The target is a Sel1 repeat family protein from Gammaproteobacteria.

Target sequence: MNQLNNTFSTWLHIAMLVTVSLSFTACVTTSPKMAEELQLGKRNFEAGYYKRAFQTLLPLAAAGKAEAEYAVGYMYYYGYGVAQDTDTGRFWINKAAEQKYPPAIKALQLMDQQANPAYRAKQQMELITPGVT

Starting nanobody, numbered sequentially along the chain: QVQLVESGGGLVQAGGSLRLSCAASGFTFSVWRMEWYRQAPGKEREGVASISASGHGTRYADSVKGRFTISRDNAKNTVYLQMNSLKPEDTAVYYCNVAQKLPGPFGRDYWGQGTQVTVSA

All structures and binding outcomes here are computed predictions, and none comes from an experiment.

## Design 1: CDR3

The nanobody receives Q100T, K101Y, G104T and R108M. Its Q100 packs against target Q114, while the other three only graze the target. Binding is predicted to stay about the same, and the starting sequence remains the current lead.

The pose shifts: T100 hydrogen-bonds to target Y74 and Y78, Y101 reaches target L110, Q114 and P130, and M108 lies against target F45 and E46. Binder W32 loses target Y78, so gains and losses may cancel.

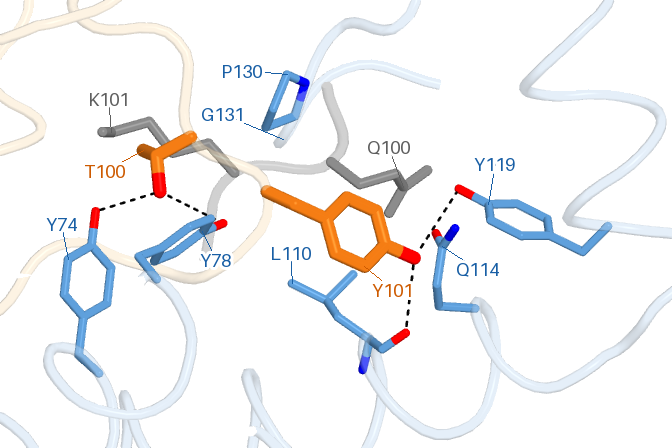
K101Y and Q100T near target Y74, Y78, L110 and Q114, with old side chains gray, new ones orange and target residues blue. Here and below, any dashes link polar atoms that lie close in one sampled model; the text follows the consensus of the predictions, so the two can differ.

## Design 2: All three CDRs

Next come T28S, V31T, S50N and G104Y. Binder T28 and V31 brush target Q84, G104 brushes target Y70 and Y74, and S50 has no steady partner. The set makes little difference to predicted binding and is dropped.

S28 and T31 now engage target Q84, and Y104 packs on target F45 and Y74. Why these added contacts bring no benefit is unclear.

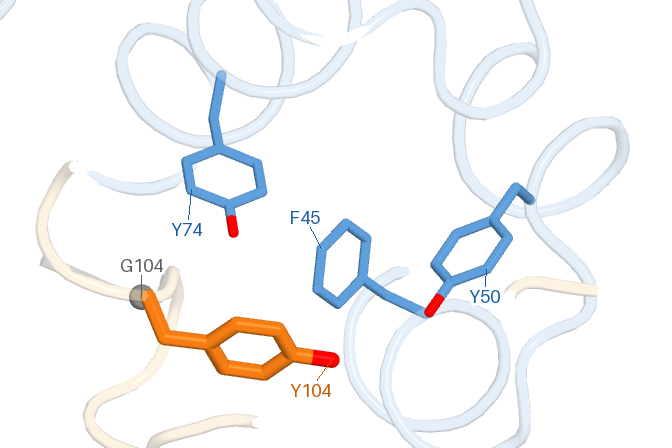
G104Y beside target F45, Y50 and Y74.

## Design 3: CDR2 and CDR3

This design combines S52Y, L102P, F106Q and R108Q. Binder S52 and R108 make little or no contact. L102 sits among target Y74, Y77, Y78, A107, L110 and M111, with a backbone hydrogen bond to Y78, and F106 packs against target K42, F45, L57, E67 and A71. The combination is predicted to impair binding severely and is discarded.

No reliable pose emerges. Proline lacks a backbone NH and glutamine is a polar replacement for phenylalanine, so two hydrophobic anchors are plausibly lost, though no single substitution can be blamed.

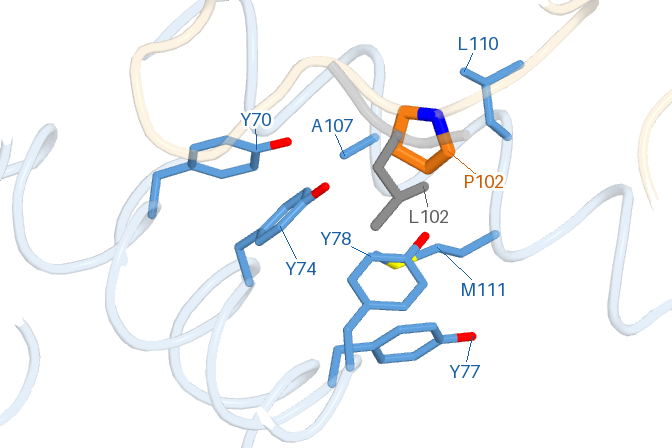
L102P among target Y74, Y77, Y78, A107, L110 and M111.

## Design 4: Position 110

Y110T replaces a binder tyrosine that rests on target F45. It is predicted to improve binding, and this design becomes the current lead.

T110 hydrogen-bonds to target Y74, while binder K101 gains contacts with target Y78 and Y80, and binder Q3 with Y80. The shorter side chain probably places its hydroxyl better and lets neighboring residues settle closer.

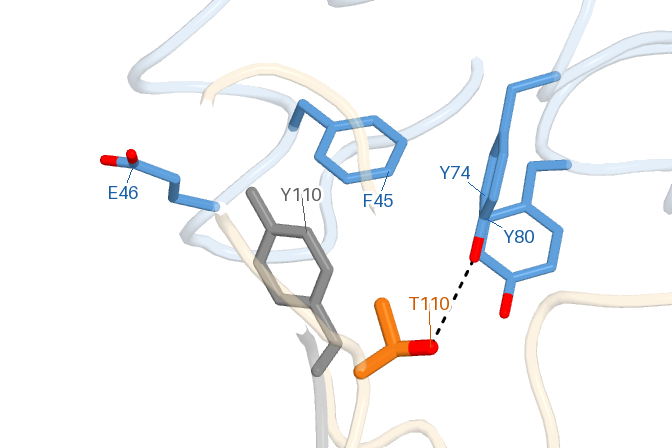
Y110T with target F45, E46, Y74 and Y80.

## Design 5: Positions 26 and 27

G26Y and F27N change CDR1, where G26 skims target Y50 and G79 through G81, and F27 packs on target Y80. Together they are predicted to improve binding, and both join the current lead.

Y26 packs against target Y78, and N27 lies against target Q84 with a backbone hydrogen bond. Moving the ring one position along may match aromatic to aromatic and polar to polar, although this design cannot divide the credit.

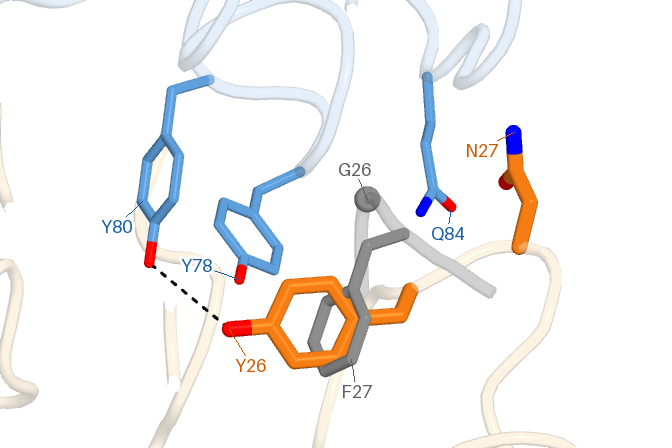
G26Y and F27N with target Y78, Y80 and Q84, the old binder laid onto the new pose.

## Design 6: Position 108

In the current lead, binder R108 forms a salt bridge with target E46. Substituting R108H is predicted to improve binding, so the histidine is kept.

H108 packs on target F45 and E46, and binder F106 gains target L38. A compact ring against F45 may be worth more than the salt bridge. Methionine reached the same two residues in design 1 without a net gain, but amid other changes.

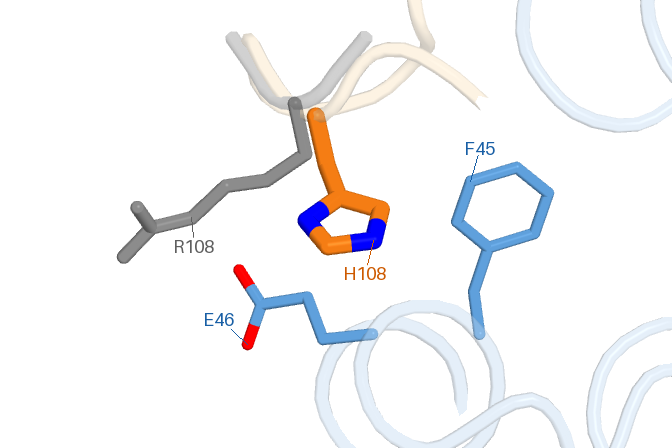
R108H beside target F45 and E46.

## Design 7: Position 109

D109N neutralizes a binder residue with no steady target contact. The prediction is that it impairs binding, and aspartate stays.

N109 has no partner either, but binder W32 loses target Y77. The effect looks indirect, perhaps through the shape of CDR3, and the contacts do not settle it.

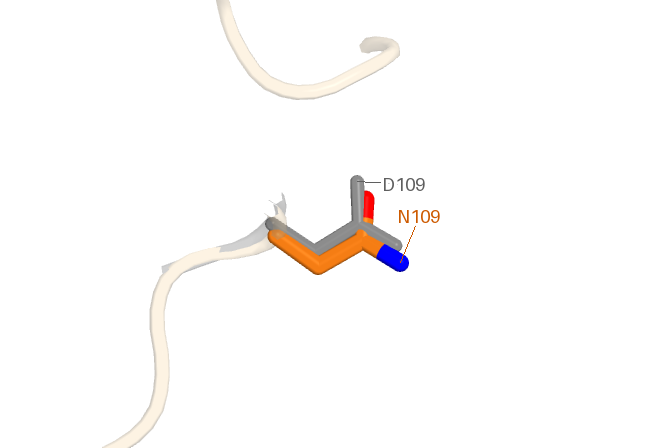
D109N, with no target residue close enough to be drawn.

## Design 8: Position 106

F106L shrinks the binder side chain lodged among target L38, K42, F45, L57 and A71. This is predicted to impair binding greatly, and the current lead keeps phenylalanine.

L106 retains most of those neighbors but loses target F45. The pose shifts, moving binder Y26 from target Y78 to Y80. Hydrophobicity alone seems insufficient here, and the site probably needs a broad, flat ring.

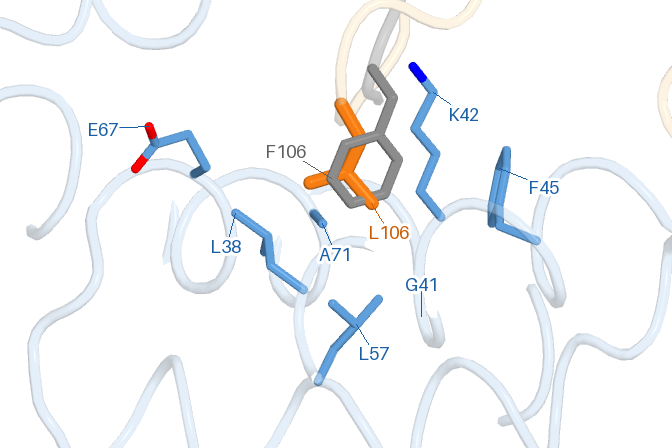
F106L among target L38, K42, F45, L57 and A71.

## Design 9: CDR1 and CDR2

T28N, S50G, A53G and S54D arrive together. Binder T28 lightly touches target Q84 and T86, and the other three have no steady contacts. The group is predicted to improve binding, and all four pass into the current lead.

The new residues hardly touch the target. Instead the pose shifts, bringing binder W32 onto target T86, R33 onto target Q123 and E35 onto target I128. Altered loop conformation may be responsible, but no substitution is isolated.

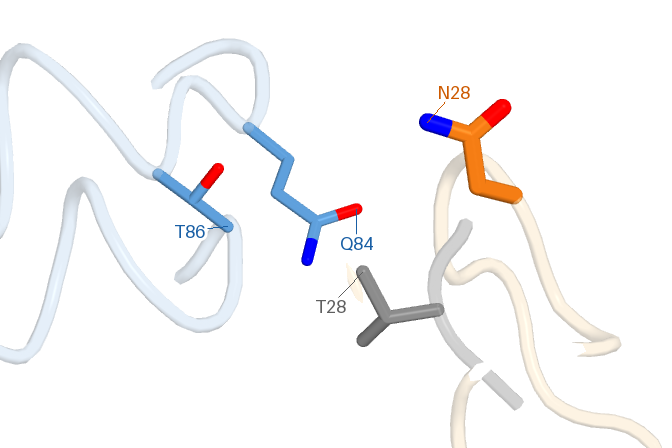
T28N near target Q84 and T86.

## Design 10: Positions 26, 50, 52 and 103

The substitutions are Y26N, G50L, S52R and P103V. Binder Y26 packs on target Y78, G50 grazes target L127, and S52 meets target Q124. Binder P103 packs on target K106 and A107 and hydrogen-bonds through its backbone to target Y70. A large impairment of binding is predicted, and none is retained.

L50 gains target M125 and R52 keeps Q124, but N26 leaves Y78 for target Q84, which binder N27 loses. V103 keeps only the hydrogen bond. Lost packing at either 26 or 103 could account for the result.

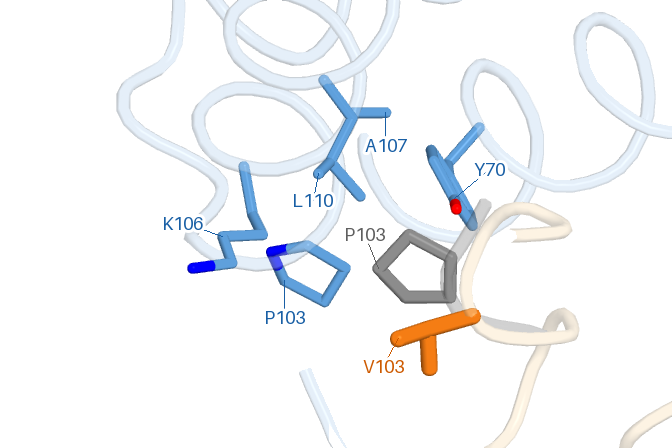
P103V with target Y70, P103, K106 and A107.

## Design 11: Position 26

Y26E alone replaces the binder ring lying on target Y78. It is predicted to impair binding sharply, so tyrosine stays.

E26 finds no steady partner, and binder N27 trades its hydrogen bonds to target Q84 for one to the Y78 backbone. As design 10 also suggests, a polar side chain seems unable to replace the ring, which may also position its neighbor.

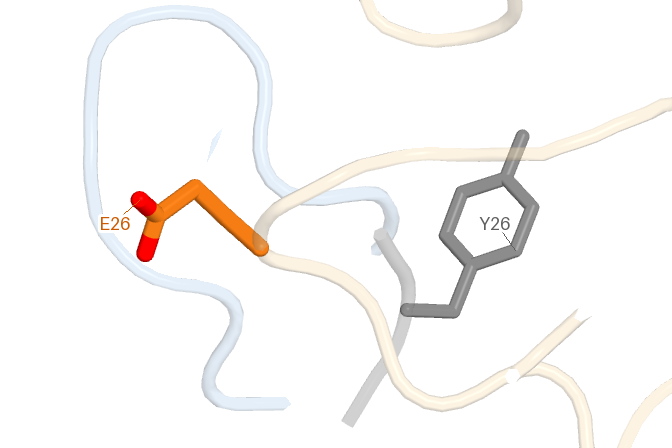
Y26E, with the old binder laid onto the new pose and no target residue close enough to be drawn.

## Design 12: Position 47

G47Y enlarges a framework residue that skirts target L127, T129 and P130. Predicted binding is essentially unchanged, and the substitution is left out.

Y47 only brushes target V132. Binder Q100 gains target P130, while binder E35, Y37 and R59 lose contacts along the target's C-terminal loop, suggesting that this segment can rearrange cheaply.

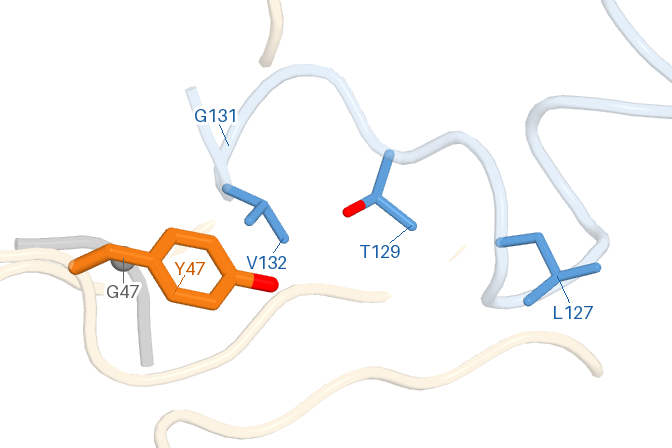
G47Y near target L127, T129 and V132.

## Design 13: Position 100

Q100F replaces a binder glutamine that hydrogen-bonds to target Y119 and Q123 and packs on Y119 and I128. It is predicted neither to improve nor to impair binding appreciably, and the current lead stands.

F100 packs on target L110, Q113, Q114 and Q123, while binder K101 loses its hydrogen bond to target Y80. New packing apparently offsets the lost polar contacts.

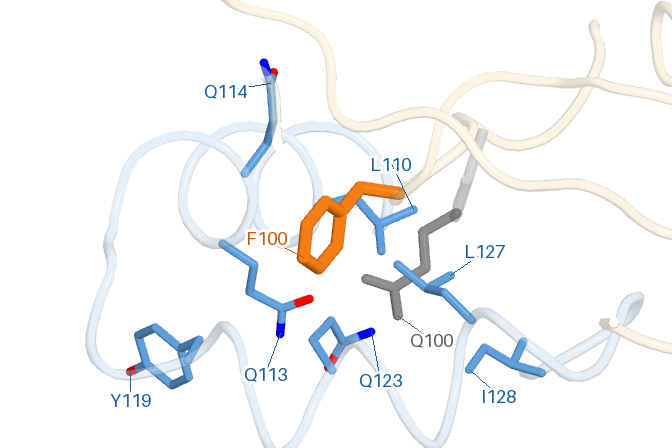
Q100F among target L110, Q113, Q114, Y119 and Q123.

## Design 14: Position 102

L102Y puts a ring where binder leucine nestles among target Y74, Y77, Y78, A107, L110 and M111. Binding is expected to stay much the same, and leucine is retained.

Y102 keeps those contacts, reaches target I93 and hydrogen-bonds to Y77, but binder P103 loses target A107. The pocket seems to accommodate extra bulk without rewarding it.

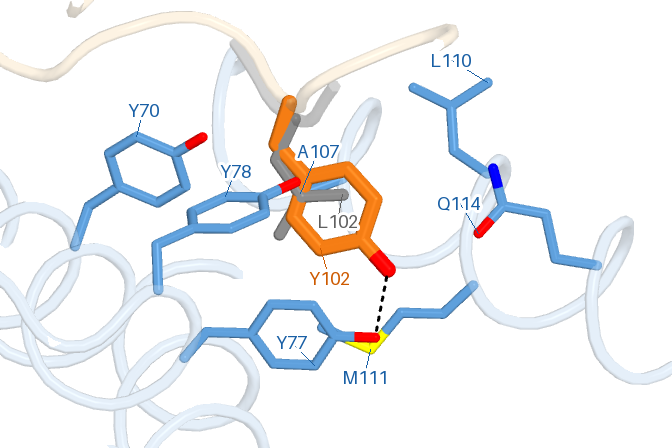
L102Y with target Y77, Y78, A107, L110 and M111.

## Design 15: Positions 102 and 104

L102F changes the same pocket-filling leucine, and G104R replaces a binder glycine that skims target Y70 and Y74. The pair is predicted to impair binding heavily and is set aside.

F102 packs much as tyrosine did, and R104 meets target F45, but binder Y26, N27 and W32 all lose contacts. Since tyrosine is tolerated at 102, arginine is the likelier cause. Threonine and tyrosine at 104 appeared harmless in earlier combinations, so charge may matter more than size.

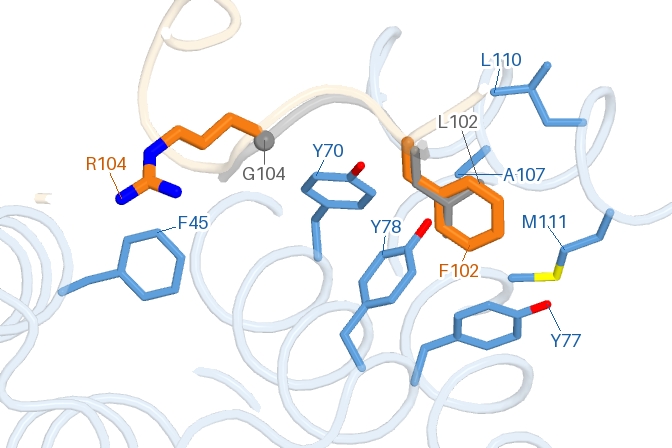
L102F and G104R with target F45, Y70, Y77, Y78 and L110.

## Design 16: Positions 46 and 105

E46T alters a binder framework residue with no steady contact, and P105W replaces a proline tucked against target F45, A71 and Y74. The two are predicted to impair binding substantially, and neither is kept.

T46 makes no steady contact. W105 loses Y74 and extends to target Y70, K42 and L57, the latter two belonging to the site of binder F106. Crowding and the loss of proline's rigidity are plausible causes, though E46T may contribute.

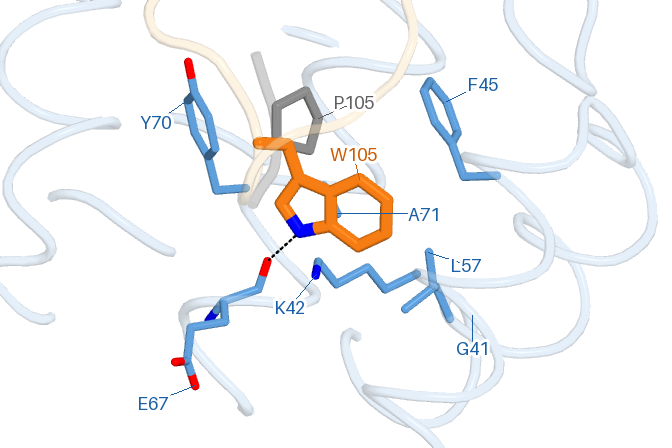
P105W among target K42, F45, L57, Y70 and A71.

## Design 17: Position 50

G50Y enlarges a binder residue that just reaches target L127. No clear change in binding is predicted, so glycine remains.

Y50 only grazes target Q123, while binder E35, Y37 and S52 lose target I128, P130 and Q124, respectively. These peripheral contacts again seem dispensable.

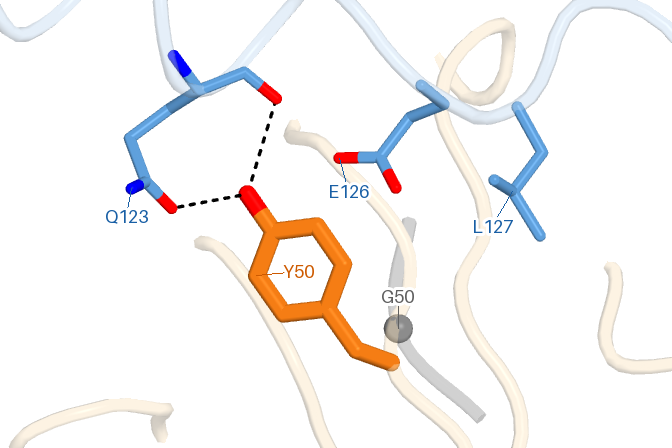
G50Y near target Q123, E126 and L127.

## What the predictions favor

The best overall is design 9, carrying G26Y, F27N, T28N, S50G, A53G, S54D, R108H and Y110T. Its interface is confidently modelled, and it is predicted to bind far better than the starting nanobody.

Its sequence is: QVQLVESGGGLVQAGGSLRLSCAASYNNFSVWRMEWYRQAPGKEREGVAGISGDGHGTRYADSVKGRFTISRDNAKNTVYLQMNSLKPEDTAVYYCNVAQKLPGPFGHDTWGQGTQVTVSA

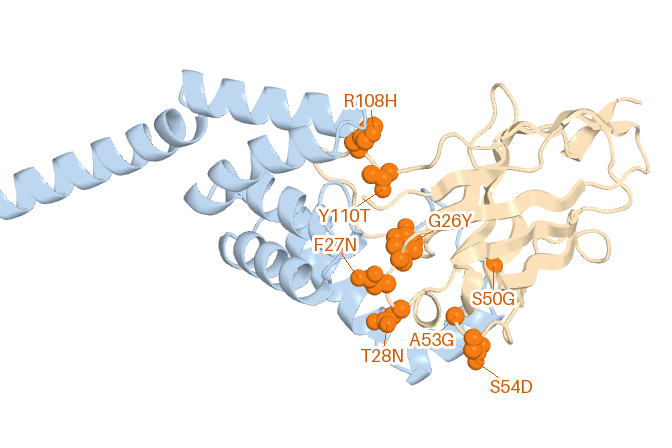
The whole final complex, with the target pale blue, the binder pale orange and side chains that differ from the start as orange spheres.

The predictions favor a CDR3 anchored on the target's aromatic-rich helices. Binder position 102 suits leucine or tyrosine in the pocket around target Y77, Y78 and L110, and position 106 needs its phenylalanine ring against target F45. Prolines at binder 103 and 105 look worth keeping, although they were changed only in combinations. Nearby, the binder does best with histidine at 108 against target F45 and E46, and threonine at 110 hydrogen-bonding to target Y74.

In CDR1, the favored arrangement is an aromatic at 26 on target Y78, asparagine at 27 beside target Q84, and W32 packed on target Y77, Y78 and T86.

The predictions argue against glutamate or probably asparagine at binder 26, leucine at 106 and neutralizing D109, and more tentatively against arginine at 104 and tryptophan at 105. Aromatics at binder 47, 50 or 100, facing the target's C-terminal region, bring no predicted gain.